# DNA polymerase beta-like region (Bacillota): antibody Fv design notes

Target, a DNA polymerase beta-like region from Bacillota, whose residues are written without a prefix: MPQGPNIVTPIVQAFLSALAAQGIQVERAMLFGSWARGEAKEGSDIDLLVVSPDFSGMPAWRRWEVLGKAAAQVMEPVEALAYSPEELDLCLEREGNFVRHVLTREQTIDYVGKSSEEEARAD

Starting antibody Fv, with heavy-chain residues marked H: and light-chain residues marked L:, each chain numbered sequentially from its first residue: VH: QVQLVQSGAEVKKPGSSVKVSCKASGGRFIKRLTSWVRQAPGQGLEWMGGILLVYGYENYAQKFQGRVTITADESTSTAYMELSSLRSEDTAVYYCARNLYIYFIYDLGVWGKGTTVTVSS VL: QSVLTQPPSVSAAPGQKVTISCSGSSSNFGSGSISWYQQLPGTAPKLLIYDSSKRASGIPDRFSGSKSGTSATLGITGLQTGDEADYYCGTLDKSENYALVFGGGTKLTVL

Predicted starting complex, target first:
């Protein structure tokens, strides 16, 4: 039976708290993939795109360490991508870019806060 | 089950180049670091470099800087390693490998069977 | 010489325990995670341990890993003749712009 995004909301919130405990102040946390579409099954990966200026200048391997520590704390299959706001802007300028595809073509749910106009535009 | 299928054995002359391919079966190609690791006969493992498409990330071991180029094609789920200016000491088995666990990008849990490259005159 | 130092060989009888060490410096080892690989003769390496102490999927619990400071240890209990292989540790080397580096390898002989 497919499951909706409300089931993973507590998990996403715990994950963001685990990032905050590491000093990462997330500005956007966008759920995408099967959970956002309401098509997930039990055990489906929780696909998340997190944006924070605290990732600026951080090498990719250090981002994976930060994300992995947070995921281990919540003990759920959170698959997060970490970008700075500047990096996100660059992704949006490039056709065929995966992050651009997610933000412009997929259904997303932002857990931290942006206006409804931005969510509707991403649809 | 993720598998990495590599191109076949190569025999090359000194001074030439070789390009080895590594095709991944299964998803998440752009979210995983694809690494190239070589092993000369009777020797240990040497990491040459890797590519992680989702971040546009590449890194190379200093020993191979300037001689190795790693590329990837998302549409075919295929990574490539090209080594130029070949010498006899480049004779080795060349493995592609990929992280299995998403946040442990340098913990290589999936390996190809290897491609033997022989450099001789 | 390799940045990570492993003994060139170790041996033990079937049923016994063996440990394989991997030593580095604070500049290449520090707070970084260690991985361990098994390479059976004529085959590609196989991941045994990731993140210093976690077993990869399908690896039996007689394999264990630990790290303390600039030293890491792979432990193998209940040795079997099929464990005869080369074993490599690996880590990100801070002094090499976070390139992956491997130890020189340890040949395990099961007598």
């Amino acid at each position: 039976m497919p499951q909706g995004p409300n089931i993973v909301t507590p998990i996403v919130q715990a994950f963001l708290s685990a990032l905050a405990a590491q000093g990462i102040q997330v500005e956007r946390a966008m759920l995408f993939g099967s959970w956002a579409r309401g098509e997930a099954k039990e055990g489906s990966d929780i696909d998340l795109l997190v944006v924070s200026p605290d990732f600026s200048g951080m090498p990719a391997w250090r981002r994976w360490e930060v994300l992995g520590k947070a995921a281990a704390q919540v003990m759920e299959p959170v698959e997060a991508l970490a970008y700075s706001p500047e990096e996100l802007d660059l992704c949006l300028e490039r056709e065929g870019n995966f992050v651009r595809h997610v933000l412009t073509r997929e259904q997303t749910i932002d857990y931290v806060g942006k206006s409804s106009e931005e969510e509707a535009r991403a649809d | 089950q993720v598998q990495l299928v590599q191109s076949g054995a190569e025999v090359k002359k000194p001074g030439s180049s070789v390009k080895v391919s590594c095709k991944a079966s299964g998803g998440r190609f752009i979210k995983r670091l694809t690494s190239w690791v070589r092993q000369a006969p009777g020797q240990g493992l040497e990491w040459m470099g890797g590519i992680l498409l989702v971040y546009g990330y590449e890194n190379y071991a200093q020993k191979f800087q300037g001689r190795v180029t790693i590329t990837a094609d998302e549409s075919t789920s295929t990574a490539y390693m090209e080594l130029s200016s070949l010498r006899s000491e480049d004779t080795a088995v060349y493995y592609c490998a990929r992280n299995l666990y998403i946040y442990f990008i340098y913990d290589l849990g999936v390996w190809g069977k290897g491609t033997t490259v022989t450099v001789s005159s | 010489q390799s940045v990570l130092t492993q003994p060139p060989s170790v041996s033990a009888a079937p049923g016994q325990k063996v440990t394989i060490s991997c030593s580095g410096s604070s500049s290449n080892f520090g707070s970084g995670s260690i991985s361990w690989y098994q390479q059976l003769p004529g085959t590609a390496p196989k991941l045994l341990i990731y993140d210093s102490s976690k077993r990869a999927s399908g690896i039996p619990d007689r394999f264990s890993g630990s790290k303390s400071g600039t030293s890491a240890t792979l432990g193998i209990t209940g040795l079997q003749t099929g464990d005869e292989a080369d074993y490599y540790c690996g880590t990100l080397d801070k002094s090499e712009n976070y390139a992956l580096v491997f130890g020189g390898g340890t040949k395990l002989t099961v007598l």

All structures and binding outcomes here are computed estimates, and only experiments could confirm them.

## CDR-H3 over the Trp64 helix

The first change is H:I105P. H:Ile105 sits in CDR-H3 and rests its aliphatic side chain against the target's Trp64, on a helix. In the H:I105P variant, the binder's hold on the target is predicted to be stronger, so proline enters the working design. H:Pro105 still touches Trp64, and H:Tyr106 now reaches the same tryptophan while H:Tyr55 lets go of it. Proline's rigidity may help the loop present H:Tyr106, though this is only an inference.

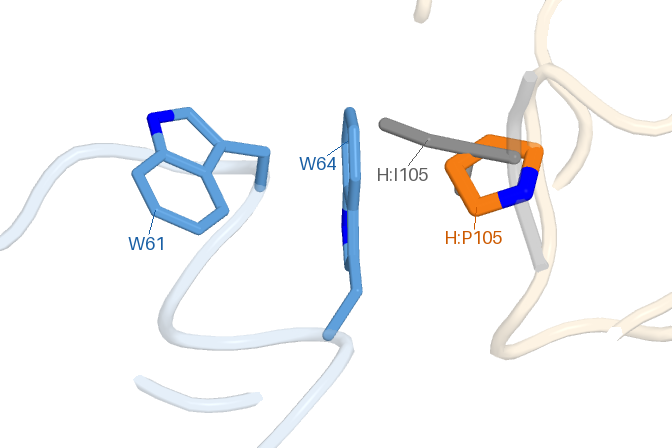
Close-up of H:I105P near target residues Trp61 and Trp64, with the old side chain gray, the new one orange and the target blue. Throughout, dashed lines are the polar contacts of just the one model drawn; only those that persist from model to model count as bonds in the text.

The next candidate carries H:Y103W. H:Tyr103, also in CDR-H3, lies over Leu67, Gly68 and Ala71 of the helix, and its side chain hydrogen-bonds to the backbone of Val78 and Ala80. Judged against the running best, H:Y103W is predicted to confer much diminished binding to the target, and H:Tyr103 stays. H:Trp103 actually touches more residues, adding Trp64, Glu79 and Ala80, but keeps only the hydrogen bond to Val78. The bulkier ring may fit this site poorly; the contacts alone don't account for so large a drop.

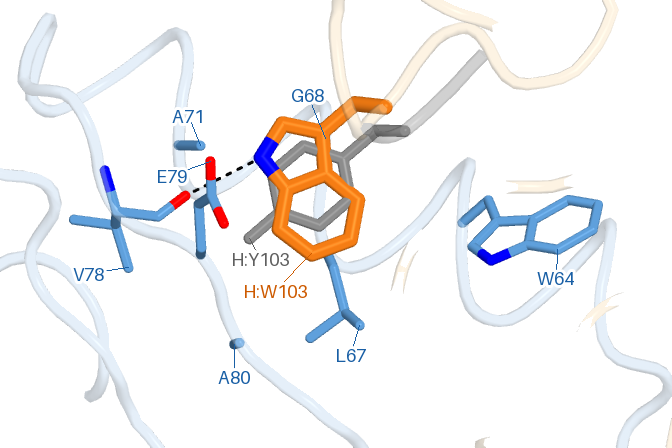
Close-up of H:Y103W with target residues Trp64, Leu67, Gly68, Ala71, Val78, Glu79 and Ala80.

## CDR-H2 and CDR-H1 at the strands and loops

H:G56E places an acid in CDR-H2, where H:Gly56 has no lasting contact with the target. The H:G56E variant shows essentially unchanged binding in the predictions, and the working design keeps glycine. H:Glu56 does form a salt bridge with the target's Arg94, a sensible pairing of opposite charges. Its gain may be largely offset by the cost of stripping water from both groups.

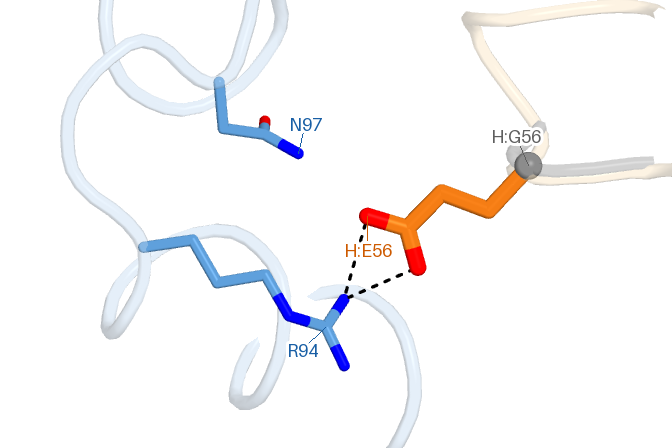
Close-up of H:G56E with target residues Arg94 and Asn97.

Two CDR-H1 changes come together next: H:I30V and H:R32N. H:Ile30 packs against Phe98, and H:Arg32 forms a salt bridge with Glu79. In the H:I30V, H:R32N variant, the binder's predicted hold on the target is about the same, and neither change is kept. H:Val30 remains against Phe98, as a slightly smaller aliphatic side chain can, while the neutral H:Asn32 loses the contact with Glu79. That salt bridge may be worth little here, although the pairing could hide small opposing effects.

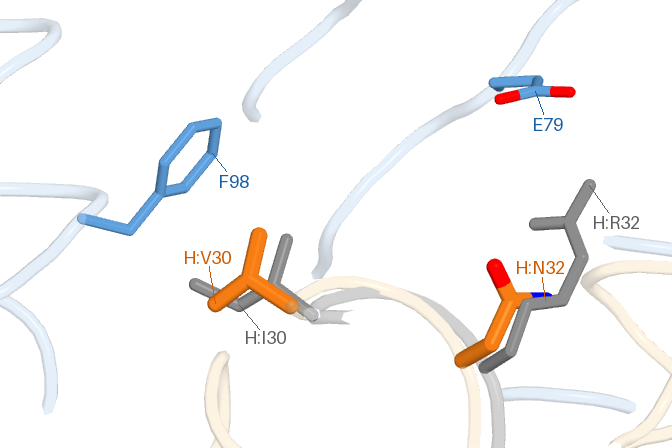
Close-up of H:I30V and H:R32N with target residues Glu79 and Phe98.

## CDR-L3 at the edge

The light chain is tested with L:E96G. L:Glu96 is in CDR-L3 and makes no steady contact with the target. Judged against the running best, L:E96G is predicted to confer no clear change in binding to the target, so L:Glu96 stays. L:Gly96 touches nothing either, but nearby L:Lys94 now packs against Trp61 and forms a salt bridge with Glu65. Removing an acidic neighbor may free the lysine for this, yet the new contacts bring no evident predicted benefit.

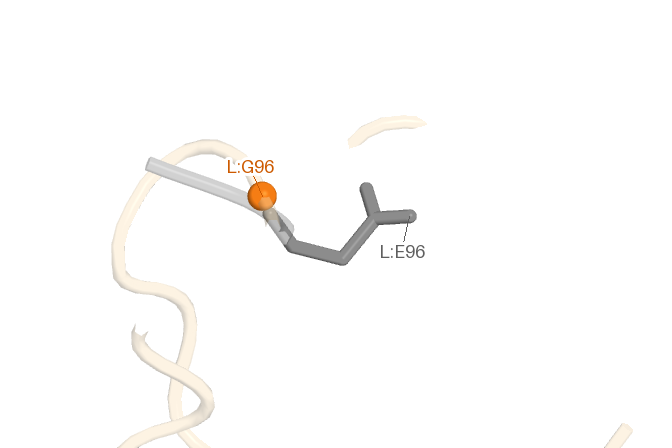
Close-up of L:E96G, where no target residue is close enough to be drawn.

## From Phe98 across to Trp64

This candidate joins H:I30M in CDR-H1 to H:P105I in CDR-H3. H:Ile30 packs on Phe98 and H:Pro105 on Trp64. The H:I30M, H:P105I variant shows poorer predicted binding, and the working design is untouched. Both new side chains keep their predecessors' contacts, but H:Tyr106 drops away from Trp64 and H:Tyr55 takes it up, the reverse of what H:I105P does. Restoring isoleucine at 105 is therefore a likely contributor; methionine's share can't be separated.

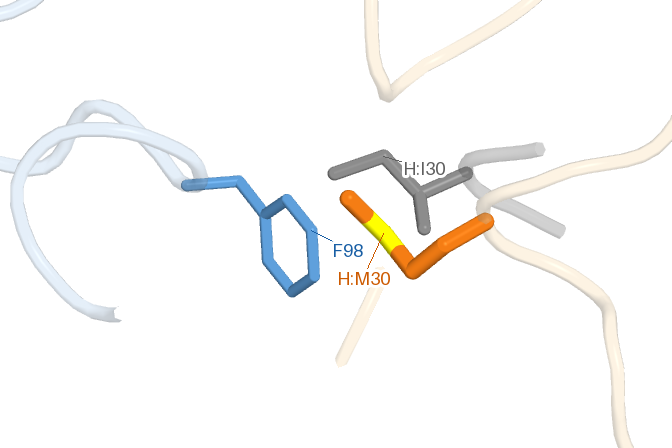
Close-up of H:I30M with target residue Phe98.

In H:Y55L the change falls in CDR-H2. H:Tyr55 packs against Leu81 and Tyr83, and its side chain hydrogen-bonds to the backbone of Ala82. In the H:Y55L variant, the binder's hold on the target is predicted to be about the same, and tyrosine is retained. H:Leu55 cannot make that hydrogen bond, but it still packs on Tyr83 and picks up Trp64. New greasy contact may roughly compensate for the lost polar one.

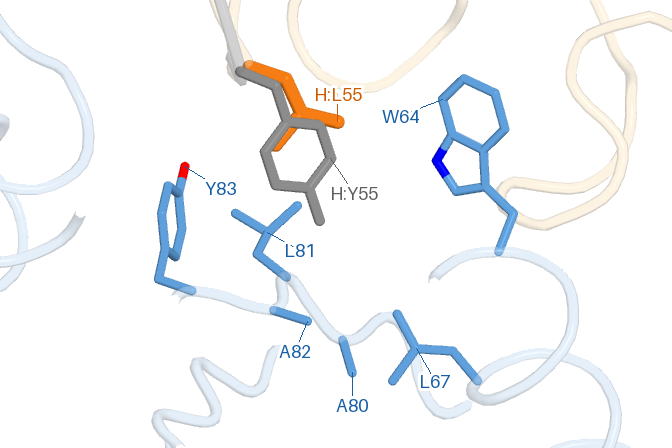
Close-up of H:Y55L with target residues Trp64, Leu67, Ala80, Leu81, Ala82 and Tyr83.

## CDR-H3 residues 102 to 106

H:Y106K replaces the CDR-H3 tyrosine that packs against Trp64. Judged against the running best, H:Y106K is predicted to confer far weaker binding to the target, and it is dropped. H:Lys106 has no steady contact, and H:Tyr57 in CDR-H2 also loses Ala60 and Trp64; H:Arg28 gains only a contact with Glu79. A flexible, charged lysine is probably a poor replacement for an aromatic ring beside tryptophan.

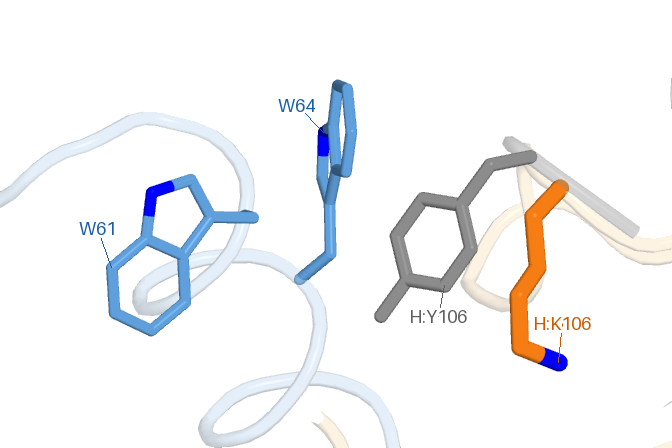
Close-up of H:Y106K with target residues Trp61 and Trp64.

The same position changes again in H:Y106P, now alongside H:R28G in CDR-H1. H:Tyr106 packs on Trp64, whereas H:Arg28 has no steady contact in the working design at this stage. The H:R28G, H:Y106P variant shows poorer predicted binding, and both original residues stay. H:Pro106 does not reach Trp64, and H:Tyr57 lets go of it too. Loss of aromatic contact is a plausible cause, but removing the arginine's positive charge may also matter.

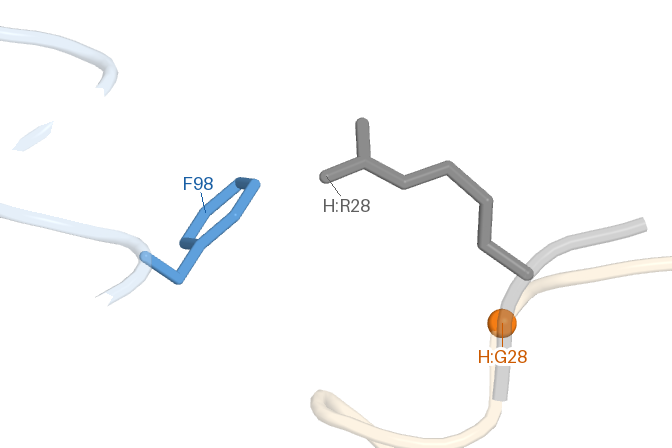
Close-up of H:R28G with target residue Phe98.

Another CDR-H3 pair is H:I102A with H:P105Y. H:Ile102 packs on Glu79, and H:Pro105 on Trp64. In the H:I102A, H:P105Y variant, the binder's hold on the target is predicted to be stronger, and both changes join the working design. H:Ala102 keeps only slight contact with Val78 and Glu79, while H:Tyr105 still packs on Trp64. H:Tyr103 gains Ala80, and H:Val54 loses Phe98. An aromatic partner for Trp64 may help, but the two changes are not separated.

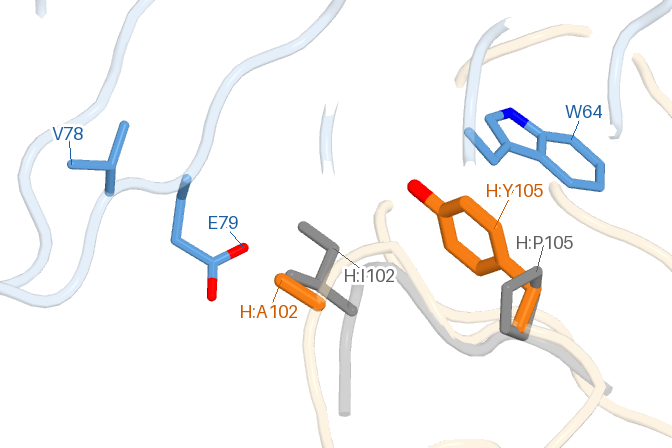
Close-up of H:I102A and H:P105Y with target residues Trp64, Val78 and Glu79.

## The three heavy-chain loops together

H:K31F in CDR-H1 is paired with H:Y105P in CDR-H3. H:Lys31 forms a salt bridge with Asp47 and packs on Phe98; H:Tyr105 packs on Trp64. Judged against the running best, H:K31F with H:Y105P is predicted to confer no clear change in binding to the target, and neither is adopted. H:Phe31 packs on Leu81 and Phe98, H:Pro105 holds Trp64, and H:Arg28 takes up the salt bridge with Asp47. H:Val54 also gains Phe98, while H:Tyr103 loses Ala80. The arginine may make up for the lysine's lost charge.

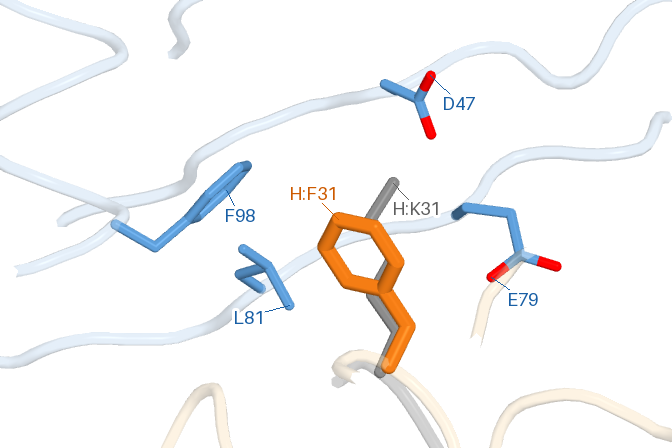
Close-up of H:K31F with target residues Asp47, Glu79, Leu81 and Phe98.

Next come two CDR-H2 changes, H:L52I and H:Y55L. H:Leu52 packs on Trp64, while H:Tyr55 packs on Leu81 and Tyr83 and bonds through its side chain to the backbone of Ala82. The H:L52I, H:Y55L variant shows about the same predicted binding, so neither is carried forward. H:Ile52 and H:Leu55 both pack on Trp64. The hydrogen bond from H:Val54's backbone to Tyr83 disappears, but H:Val54 gains Phe98 and H:Lys31 reaches Asp45 and Glu79. These gains may balance the lost hydrogen bonds.

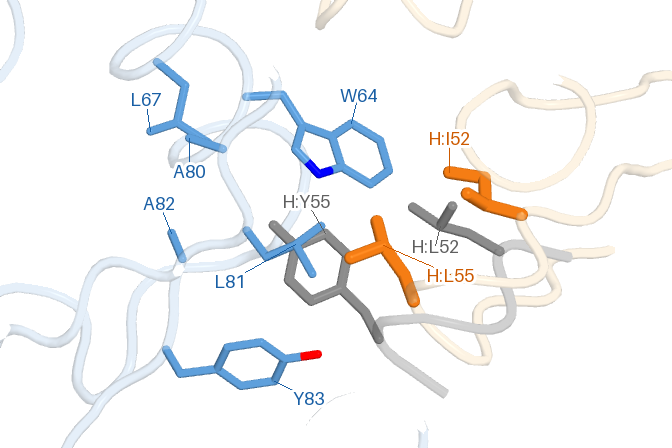
Close-up of H:L52I and H:Y55L with target residues Trp64, Leu67, Ala80, Leu81, Ala82 and Tyr83.

The next candidate combines H:L33E in CDR-H1 with H:F104W in CDR-H3. H:Leu33 has no steady target contact, and H:Phe104 only grazes Gly68. In the H:L33E, H:F104W variant, the binder's predicted hold on the target is far weaker, and both changes are rejected. H:Glu33 still makes no contact. H:Trp104 spreads over Trp64, Leu67, Gly68, Ala71, Val78, Glu79 and Ala80, while H:Tyr103 gives up Leu67, Gly68 and Ala71. The large tryptophan may displace that tyrosine, but the new acid could also be harmful, and the pair leaves this open.

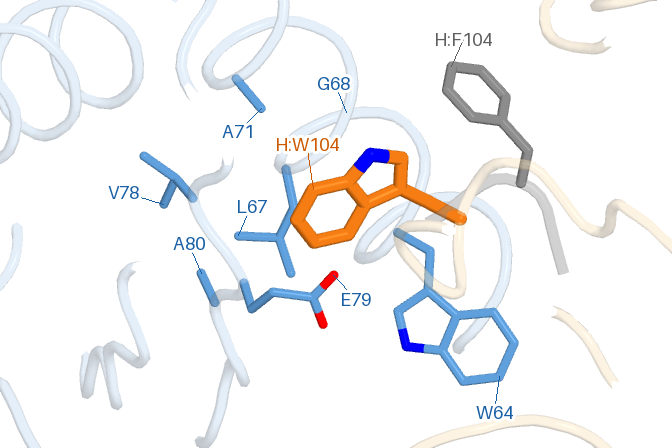
Close-up of H:F104W with target residues Trp64, Leu67, Gly68, Ala71, Val78, Glu79 and Ala80.

H:K31F returns, this time with H:G56E. H:Lys31 pairs with Asp47 and packs on Phe98; H:Gly56 has no steady contact. Judged against the running best, H:K31F with H:G56E is predicted to confer improved binding to the target, and both enter the working design. H:Phe31 packs on Leu81 and Phe98, H:Glu56 forms a salt bridge with Arg94, and H:Arg28 pairs with Asp47 while touching Asp45 and Glu79. H:Val54 loses its backbone hydrogen bond to Tyr83. Nonpolar packing and matched charges may both contribute, but their shares remain unknown.

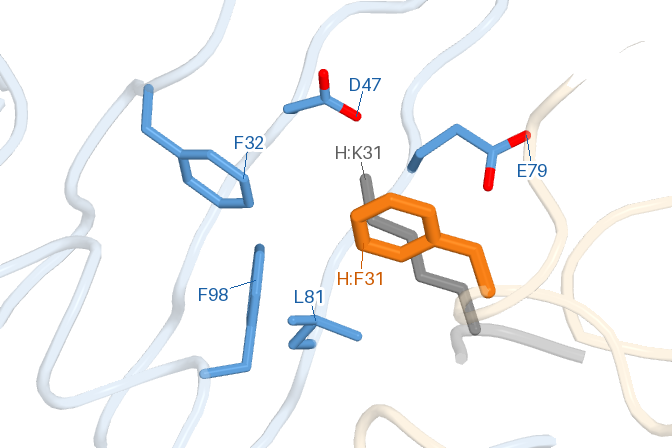
Close-up of H:K31F with target residues Phe32, Asp47, Glu79, Leu81 and Phe98.

## The resulting complex

This last candidate is the overall best, predicted to bind far better than the start. It carries H:K31F, H:G56E, H:I102A and tyrosine at H:105: VH: QVQLVQSGAEVKKPGSSVKVSCKASGGRFIFRLTSWVRQAPGQGLEWMGGILLVYEYENYAQKFQGRVTITADESTSTAYMELSSLRSEDTAVYYCARNLYAYFYYDLGVWGKGTTVTVSS VL: QSVLTQPPSVSAAPGQKVTISCSGSSSNFGSGSISWYQQLPGTAPKLLIYDSSKRASGIPDRFSGSKSGTSATLGITGLQTGDEADYYCGTLDKSENYALVFGGGTKLTVL

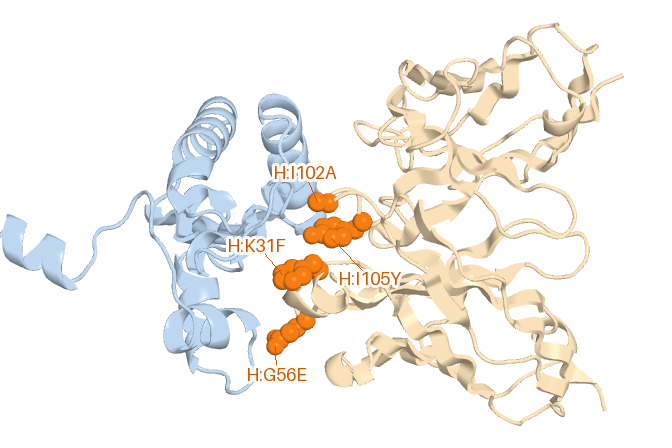
The whole final complex, with the target pale blue, the binder pale orange and side chains that differ from the start shown as orange spheres.

## What this target wants from a binder

The predictions favor aromatic side chains in CDR-H3 against the helix around Trp64. Tyrosine is the best-supported choice at H:103, where tryptophan alone is much worse, and at H:106, where lysine alone is much worse and proline fares poorly in a pair. At H:105, proline beats isoleucine; tyrosine also works, but its advantage over proline is unproven.

Around Leu81 and Phe98, nonpolar side chains suit H:30 and H:31. Valine appears tolerated at H:30, and phenylalanine at H:31 appears in the best design. Nearby, H:Arg28 offers positive charge to Asp45, Asp47 and Glu79. An acid at H:56 can answer Arg94, though it shows no clear gain by itself.

H:55 is more forgiving: leucine replaces tyrosine without a clear predicted loss, alone or with H:L52I. The predictions advise against swapping the key CDR-H3 tyrosines for lysine or a bulkier ring, and against combining H:L33E with H:F104W. More contacts do not guarantee a better predicted binder.